The site on this target, a DUF2750 domain-containing protein from Zetaproteobacteria, poses a mixed chemical problem. Its largely helical surface interleaves acidic and neutral polar side chains with aromatic rings, so a binder has to cover greasy patches while replacing the water around their polar neighbours. The binder here is a nanobody, numbered sequentially along its chain. Every structure and binding effect below is computed by a model rather than measured.

Target sequence: MRYAPSETELTCLKGMDAAERLHYFITRSMECEEVWSLSNADGWAVREGDAGASIMVWPYRCLAEAFTMQGEHTDAVSLEHFVYHELNELSMNGIRLEILPDHRPGMVLSASELFQIFDRRMDDEQYFIEG

Starting nanobody: QVQLVESGGGLVQAGGSLRLSCAASGFTFEIVVDHWYRQAPGKEREWVAAIRVNGKGTHYADSVKGRFTISRDNAKNTVYLQMNSLKPEDTAVYYCNVKVFVNEATSDHYWGQGTQVTVSA

Computed backbone of the complex, before any changes:
């Protein structure tokens, strides 16, 4: 399994707006079967902003690593546990998600919104359905 | 009038089995996902399992995979947790957690009162 994007793919990402990066994130996290974010001693590294608390998420470690601050490290969770465990926890705590930020802000969604996107997409593609 | 009522807890010896139930009533929104959580004394709440109401899909924490089975009876609006090969580490209060969508952007979460499971060595 390959966890690192090519330089061509990284160049394509730079040309995407926030909505395109959301779509890219959904697609690639489903293909890679994992989601990357940042952790500290207390758990996921929560950022406070004008719109409230959020965590940032990426499909690849290398993208998350660029945002590491002192005391933080990259961390991953399987897509299955992200969608059915972590998003439920984030929803209950009112923590939103910023999707695939780069030098520009990512799209910010509630955990409920992101769950609905994954849930619908997984149904359409029969993801997690095994015979 | 929303109610979640867990049952089926008790004392069992290691290697034994229990079946937990969570009967849901009074919801005006469609239930989307049922979860089981557990909390041992002095520990943080731990996610155990999830089942999607509208389709196929069961999901488990690594610590219970292969031993626990989540299922649902849609006619009774009841979720179950079949717990096999129980270990002392499974001792906890088990809670059902129900997620409903209020709208496309907003969900509500409901908790049962919990049922005690105690696994003796």
């Amino acid at each position: 399994m390959r966890y690192a994007p090519s330089e061509t793919e990284l160049t394509c990402l730079k040309g995407m707006d926030a909505a395109e990066r959301l779509h890219y994130f959904i697609t690639r996290s489903m293909e890679c079967e994992e989601v990357w974010s940042l952790s500290n001693a207390d758990g996921w590294a929560v950022r406070e902003g004008d719109a409230g608390a959020s965590i940032m998420v990426w499909p690849y470690r290398c993208l998350a690593e660029a945002f590491t601050m002192q005391g933080e490290h990259t961390d991953a969770v399987s897509l299955e546990h992200f969608v059915y465990h972590e998003l439920n926890e984030l929803s209950m705590n009112g923590i939103r998600l910023e999707i695939l930020p780069d030098h520009r802000p990512g799209m910010v969604l509630s955990a409920s919104e992101l769950f609905q996107i994954f849930d619908r997409r997984m149904d359409d593609e029969q993801y997690f359905i095994e015979g | 009038q929303v109610q979640l009522v867990e049952s089926g807890g008790g004392l069992v010896q290691a290697g034994g089995s229990l079946r937990l139930s969570c009967a849901a009533s009074g919801f005006t929104f469609e239930i989307v996902v049922d979860h089981w959580y557990r909390q041992a004394p002095g520990k943080e709440r731990e996610w155990v399992a999830a089942i999607r109401v509208n389709g196929k899909g069961t999901h488990y924490a690594d610590s219970v995979k292969g031993r626990f089975t989540i299922s649902r009876d849609n006619a009774k609006n009841t979720v179950y947790l079949q717990m096999n090969s129980l270990k002392p580490e499974d001792t906890a209060v088990y809670y059902c957690n129900v997620k409903v969508f209020v709208n496309e952007a907003t969900s509500d979460h409901y908790w049962g009162q919990g049922t005690q499971v105690t696994v003796s060595a």

Each design adds mutations to the working design, the best one so far.

## Design 1: K56Y and F101Y

With K56Y in CDR2 and F101Y in CDR3, the predicted change in binding is a large decrease. Beforehand, K56 rests against target I129, and F101 against target F115 and Q116. Afterwards the model cannot place the nanobody reliably, so there are no new contacts to explain the loss. The starting design stays.

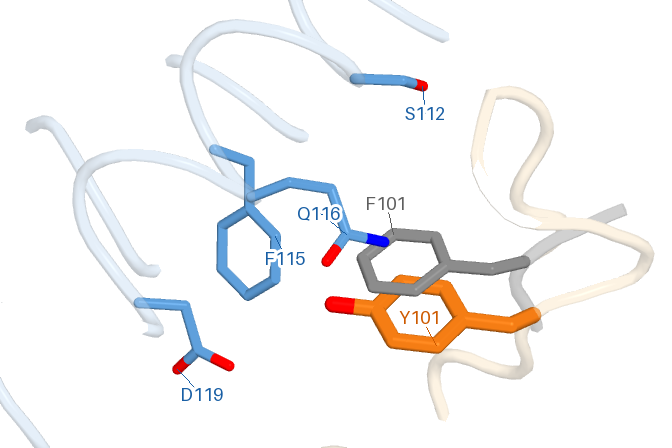
F101Y near target S112, F115, Q116 and D119, with the old side chain gray, the new one orange and target residues blue. Here and below, any dashes link polar atoms that lie close in one sampled model; some don't hold up in repeat predictions, and the text doesn't count them.

## Design 2: F29E and G57R

Judged against the working design, F29E in CDR1 and G57R in CDR2 improve predicted binding. Neither F29 nor E29 touches the target consistently, nor does G57. R57, however, forms salt bridges with target D119 and D123, hydrogen-bonds to Y84 and lies against F128. Arginine's flat, positive tip suits acids beside aromatic rings, which probably explains the gain, even though binder R52 gives up its contact with D123 and its packing on Y84. Both mutations are kept.

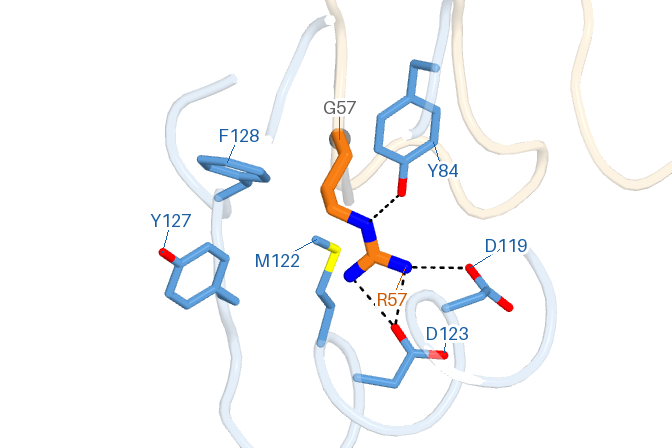
G57R with target Y84, D119, D123 and F128.

## Design 3: H59Y and A105I

H59Y in CDR2 and A105I in CDR3 are a step backward in predicted binding. Y59 still leans on target E80 and Y84, but lacks histidine's hydrogen bond to E80 and contact with F128. Nearby, binder R57 loses its links to Y84, D119 and F128. I105 keeps alanine's contacts and adds a backbone hydrogen bond to target S112, so the CDR2 disruption seems the likelier cause. Neither is kept.

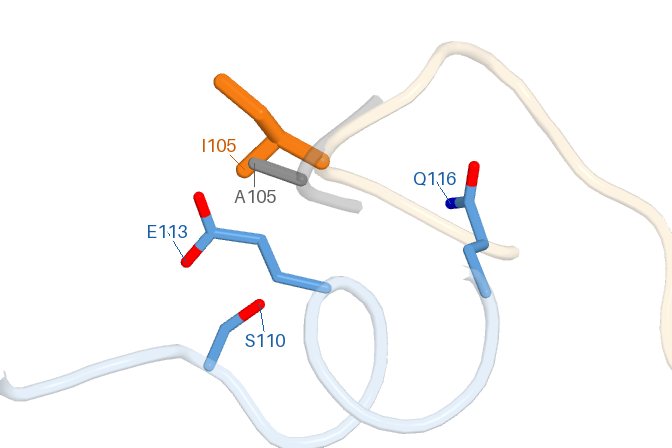
A105I with target S110, E113 and Q116.

## Design 4: K99Q and V100T

For K99Q and V100T in CDR3, the model expects binding to rise. K99 lies against target F115, whereas Q99 only grazes F115 and N88, and binder V32 now meets F115. Position 100 has no lasting contact either way. These small shifts do not clearly explain the gain. Both mutations join the working design.

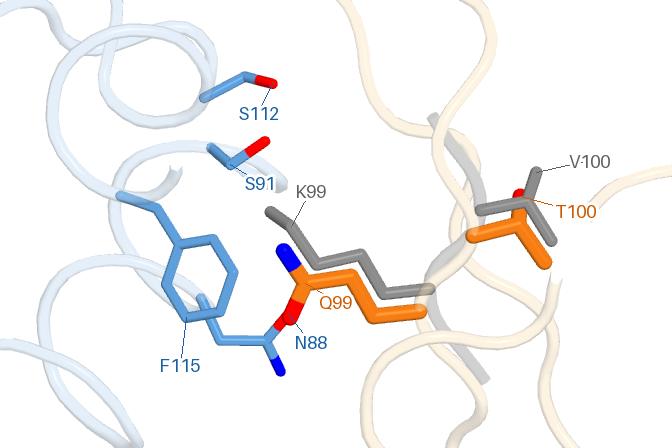
K99Q and V100T near target N88, S91, S112 and F115.

## Design 5: R52Y and S107H

With R52Y in CDR2 and S107H in CDR3, the predicted change is a steep drop in binding. In the working design, R52 pairs with both target D119 and D123, and S107 hydrogen-bonds to target S112. The mutant yields no trustworthy complex. Tyrosine cannot form salt bridges, and histidine may crowd the serine's place, but either explanation is conjecture. Both are discarded.

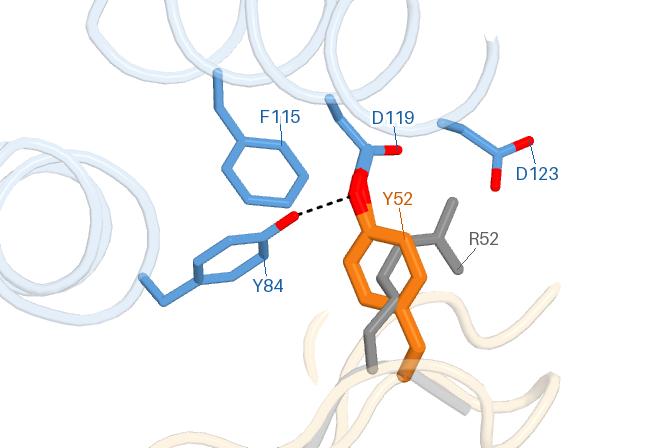
R52Y with target Y84, F115, D119 and D123.

## Design 6: R52M and E104T

Compared with the working design, R52M and the CDR3 mutation E104T weaken predicted binding. M52 settles against target Y84 and F115 but has no charge to offer the aspartates. T104 retains the backbone hydrogen bond to target Q116, although binder N103 loses its own. Hydrophobic contact appears a poor trade for salt bridges, and the pair is dropped.

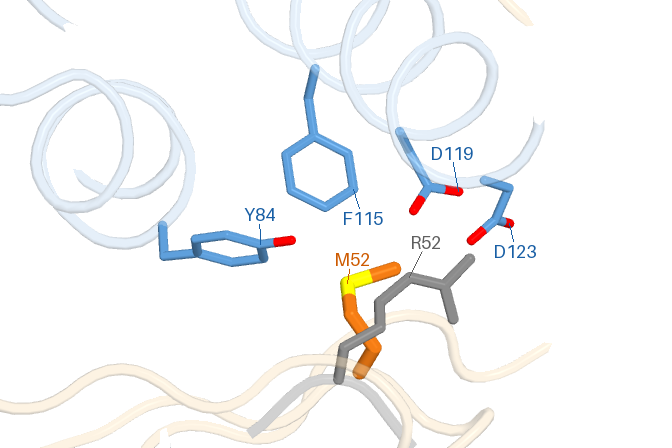
R52M with target Y84, F115, D119 and D123.

## Design 7: R52T and H109Q

R52T and the CDR3 mutation H109Q are a setback for predicted binding. Q109 preserves histidine's hydrogen bonds to target N88 and S91 and its contact with M92. T52 touches only target Y84, giving up the salt bridges. Every replacement of R52 removes its charge and fares worse, which suggests that the charge matters, though each comes with a second mutation. The working design stands.

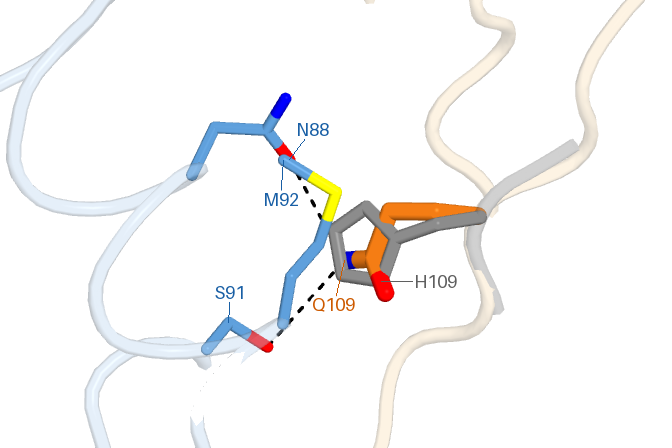
H109Q with target N88, S91 and M92.

## Design 8: N54S and F101L

For N54S in CDR2 and F101L in CDR3, binding is expected to strengthen. N54 brushes target D123, while S54 makes no regular contact, and binder R52 now packs against D123. L101 keeps the contact with target Q116 but leaves F115, as does binder V32. A smaller residue at 54 may let R52 settle, though the contacts offer little firm explanation. Both mutations carry forward.

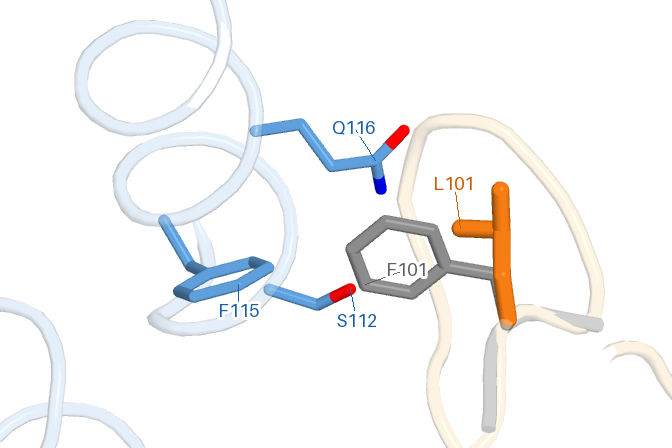
F101L with target S112, F115 and Q116.

## Design 9: E30P and T106D

With E30P in CDR1 and T106D in CDR3, the predicted change in binding is a decrease. Position 30 has no stable contact before or after, and D106 skims target S112 just as threonine does. Binder H109 loses its hydrogen bond to target S91, so the effect may be indirect, perhaps through proline restricting the loop. Neither is kept.

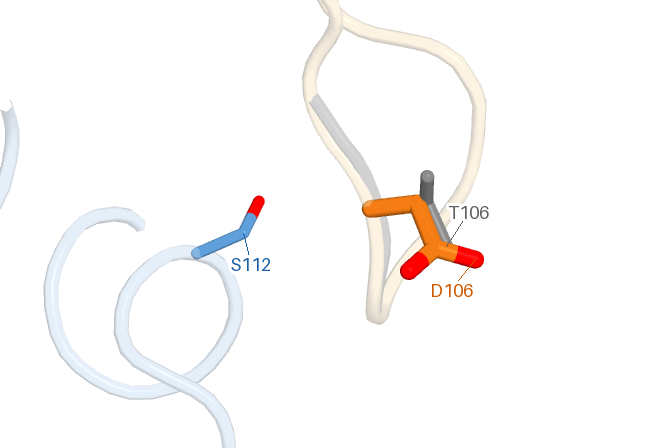
T106D beside target S112.

## Design 10: N103R and S107D

Against the working design, N103R and S107D in CDR3 reduce predicted binding. N103's backbone hydrogen bond to target Q116 and S107's bond to S112 both vanish, with nothing in their place. Binder E104 and A105 also let go of target Q116, S110 and E113. This stretch of loop seems to lift away, showing how side-chain changes can cost backbone contacts. The pair is set aside.

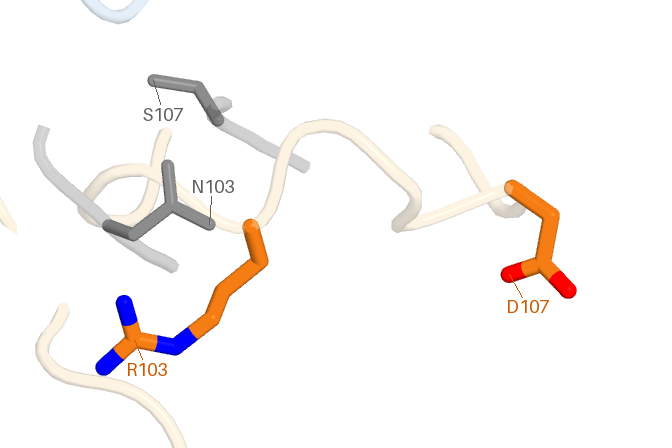
S107D and N103R, with the old binder laid onto the new pose and no target residue close enough to draw.

## Design 11: I31P and T106D

I31P in CDR1 and T106D are neither a clear gain nor a clear loss in predicted binding. Neither residue at 31 engages the target steadily, and position 106 still only skims target S112. Since T106D is tolerated here, suspicion for design 9 leans toward E30P, without proof. The working design is unchanged.

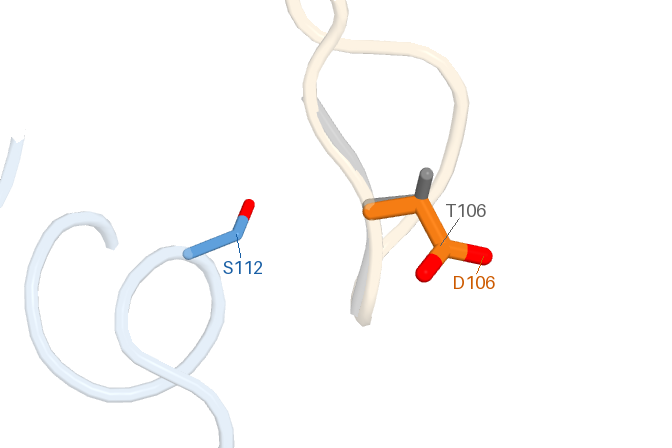
T106D next to target S112.

## Design 12: N97D and N103D

For N97D and N103D in CDR3, the model expects binding to fall sharply. D97 keeps the hydrogen bond to target N88, while D103 loses the backbone bond to Q116 and only grazes Q116 and S112. The contact changes look modest for such a loss. Adding negative charge against an already acidic surface may be the larger cost. Both are rejected.

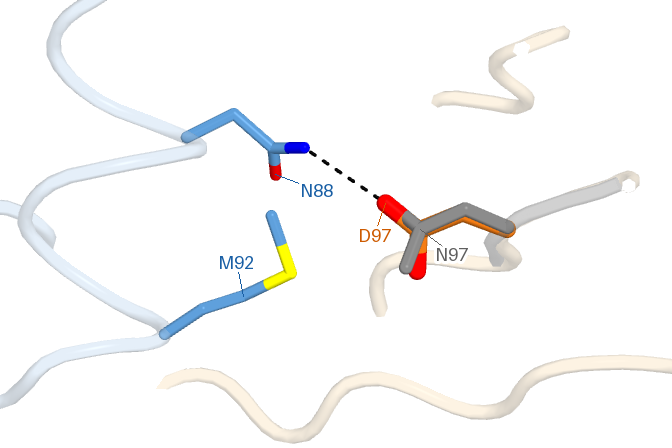
N97D with target N88 and M92.

## Design 13: N97L and H109L

With N97L and H109L in CDR3, the predicted change is a large loss of binding. The original residues both hydrogen-bond to target N88, and H109 also to S91. Leucine side chains cannot do this: L97 hardly reaches N88, and L109 simply rests on N88 and M92. Binder Y37 also trades target E89 for H85. Covering polar groups without partnering them is probably costly. Neither is kept.

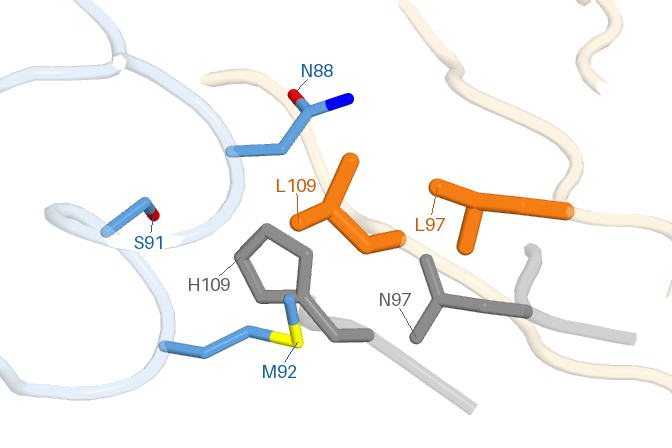
H109L and N97L with target N88, S91 and M92.

## Design 14: L101F and A105G

Judged against the working design, L101F and A105G leave predicted binding about the same. F101 meets target Q116 as leucine does. G105 keeps the backbone bond to target S110, loses contact with E113 and gains a backbone bond to Q116, while binder E104 loses its own. Restoring phenylalanine at no evident cost cautions against crediting design 8 to leucine alone. The working design stays.

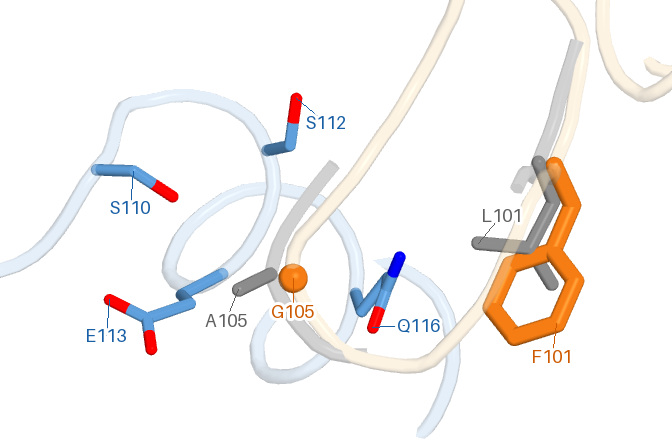
A105G and L101F with target S110, S112, E113 and Q116.

## Design 15: N97S and E104V

N97S and E104V in CDR3 are a large step backward in predicted binding. V104 keeps the backbone bond to target Q116, but the shorter S97 no longer reaches N88. Binder H35 also loses its hydrogen bond to N88, and R57 its bonds to Y84 and D123. Every pair that replaces N97 fares much worse, suggesting that both its reach and its neutral amide matter. These mutations are dropped.

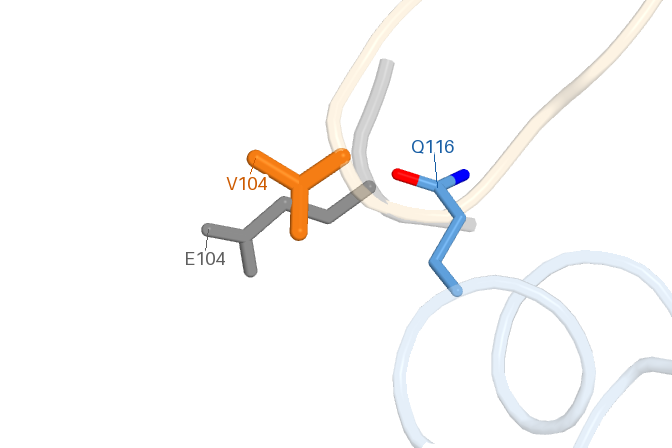
E104V beside target Q116.

## What the target wants

The best design overall is design 8, carrying F29E, N54S, G57R, K99Q, V100T and F101L. Its modelled interface is confident, and its predicted binding is far better than the starting nanobody's.

Final nanobody: QVQLVESGGGLVQAGGSLRLSCAASGFTEEIVVDHWYRQAPGKEREWVAAIRVSGKRTHYADSVKGRFTISRDNAKNTVYLQMNSLKPEDTAVYYCNVQTLVNEATSDHYWGQGTQVTVSA

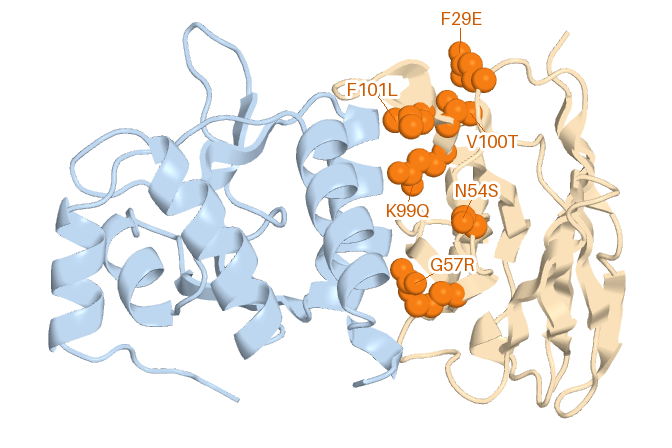
The whole final complex, with the target pale blue, the binder pale orange and side chains that differ from the start as orange spheres.

Because mutations come in pairs, individual roles remain inferences. The predictions favor arginines at binder positions 52 and 57, facing target D119 and D123, with histidine at 59 bonding to E80. Around target N88, E89 and S91, they favor hydrogen-bonding side chains: binder H35, Y37, N97 and H109. Binder V33, W47 and W111 supply packing against target F115, the histidines H81 and H85, and M92, respectively.

In CDR3, the predictions favor keeping N103 and S107, with the backbone of residues 103 to 105 held against target Q116 and S110. Position 101 appears to accept leucine or phenylalanine. They disfavor removing the charge at 52, introducing charges at 97, 103 or 107, and putting hydrophobic side chains where target N88 needs polar partners.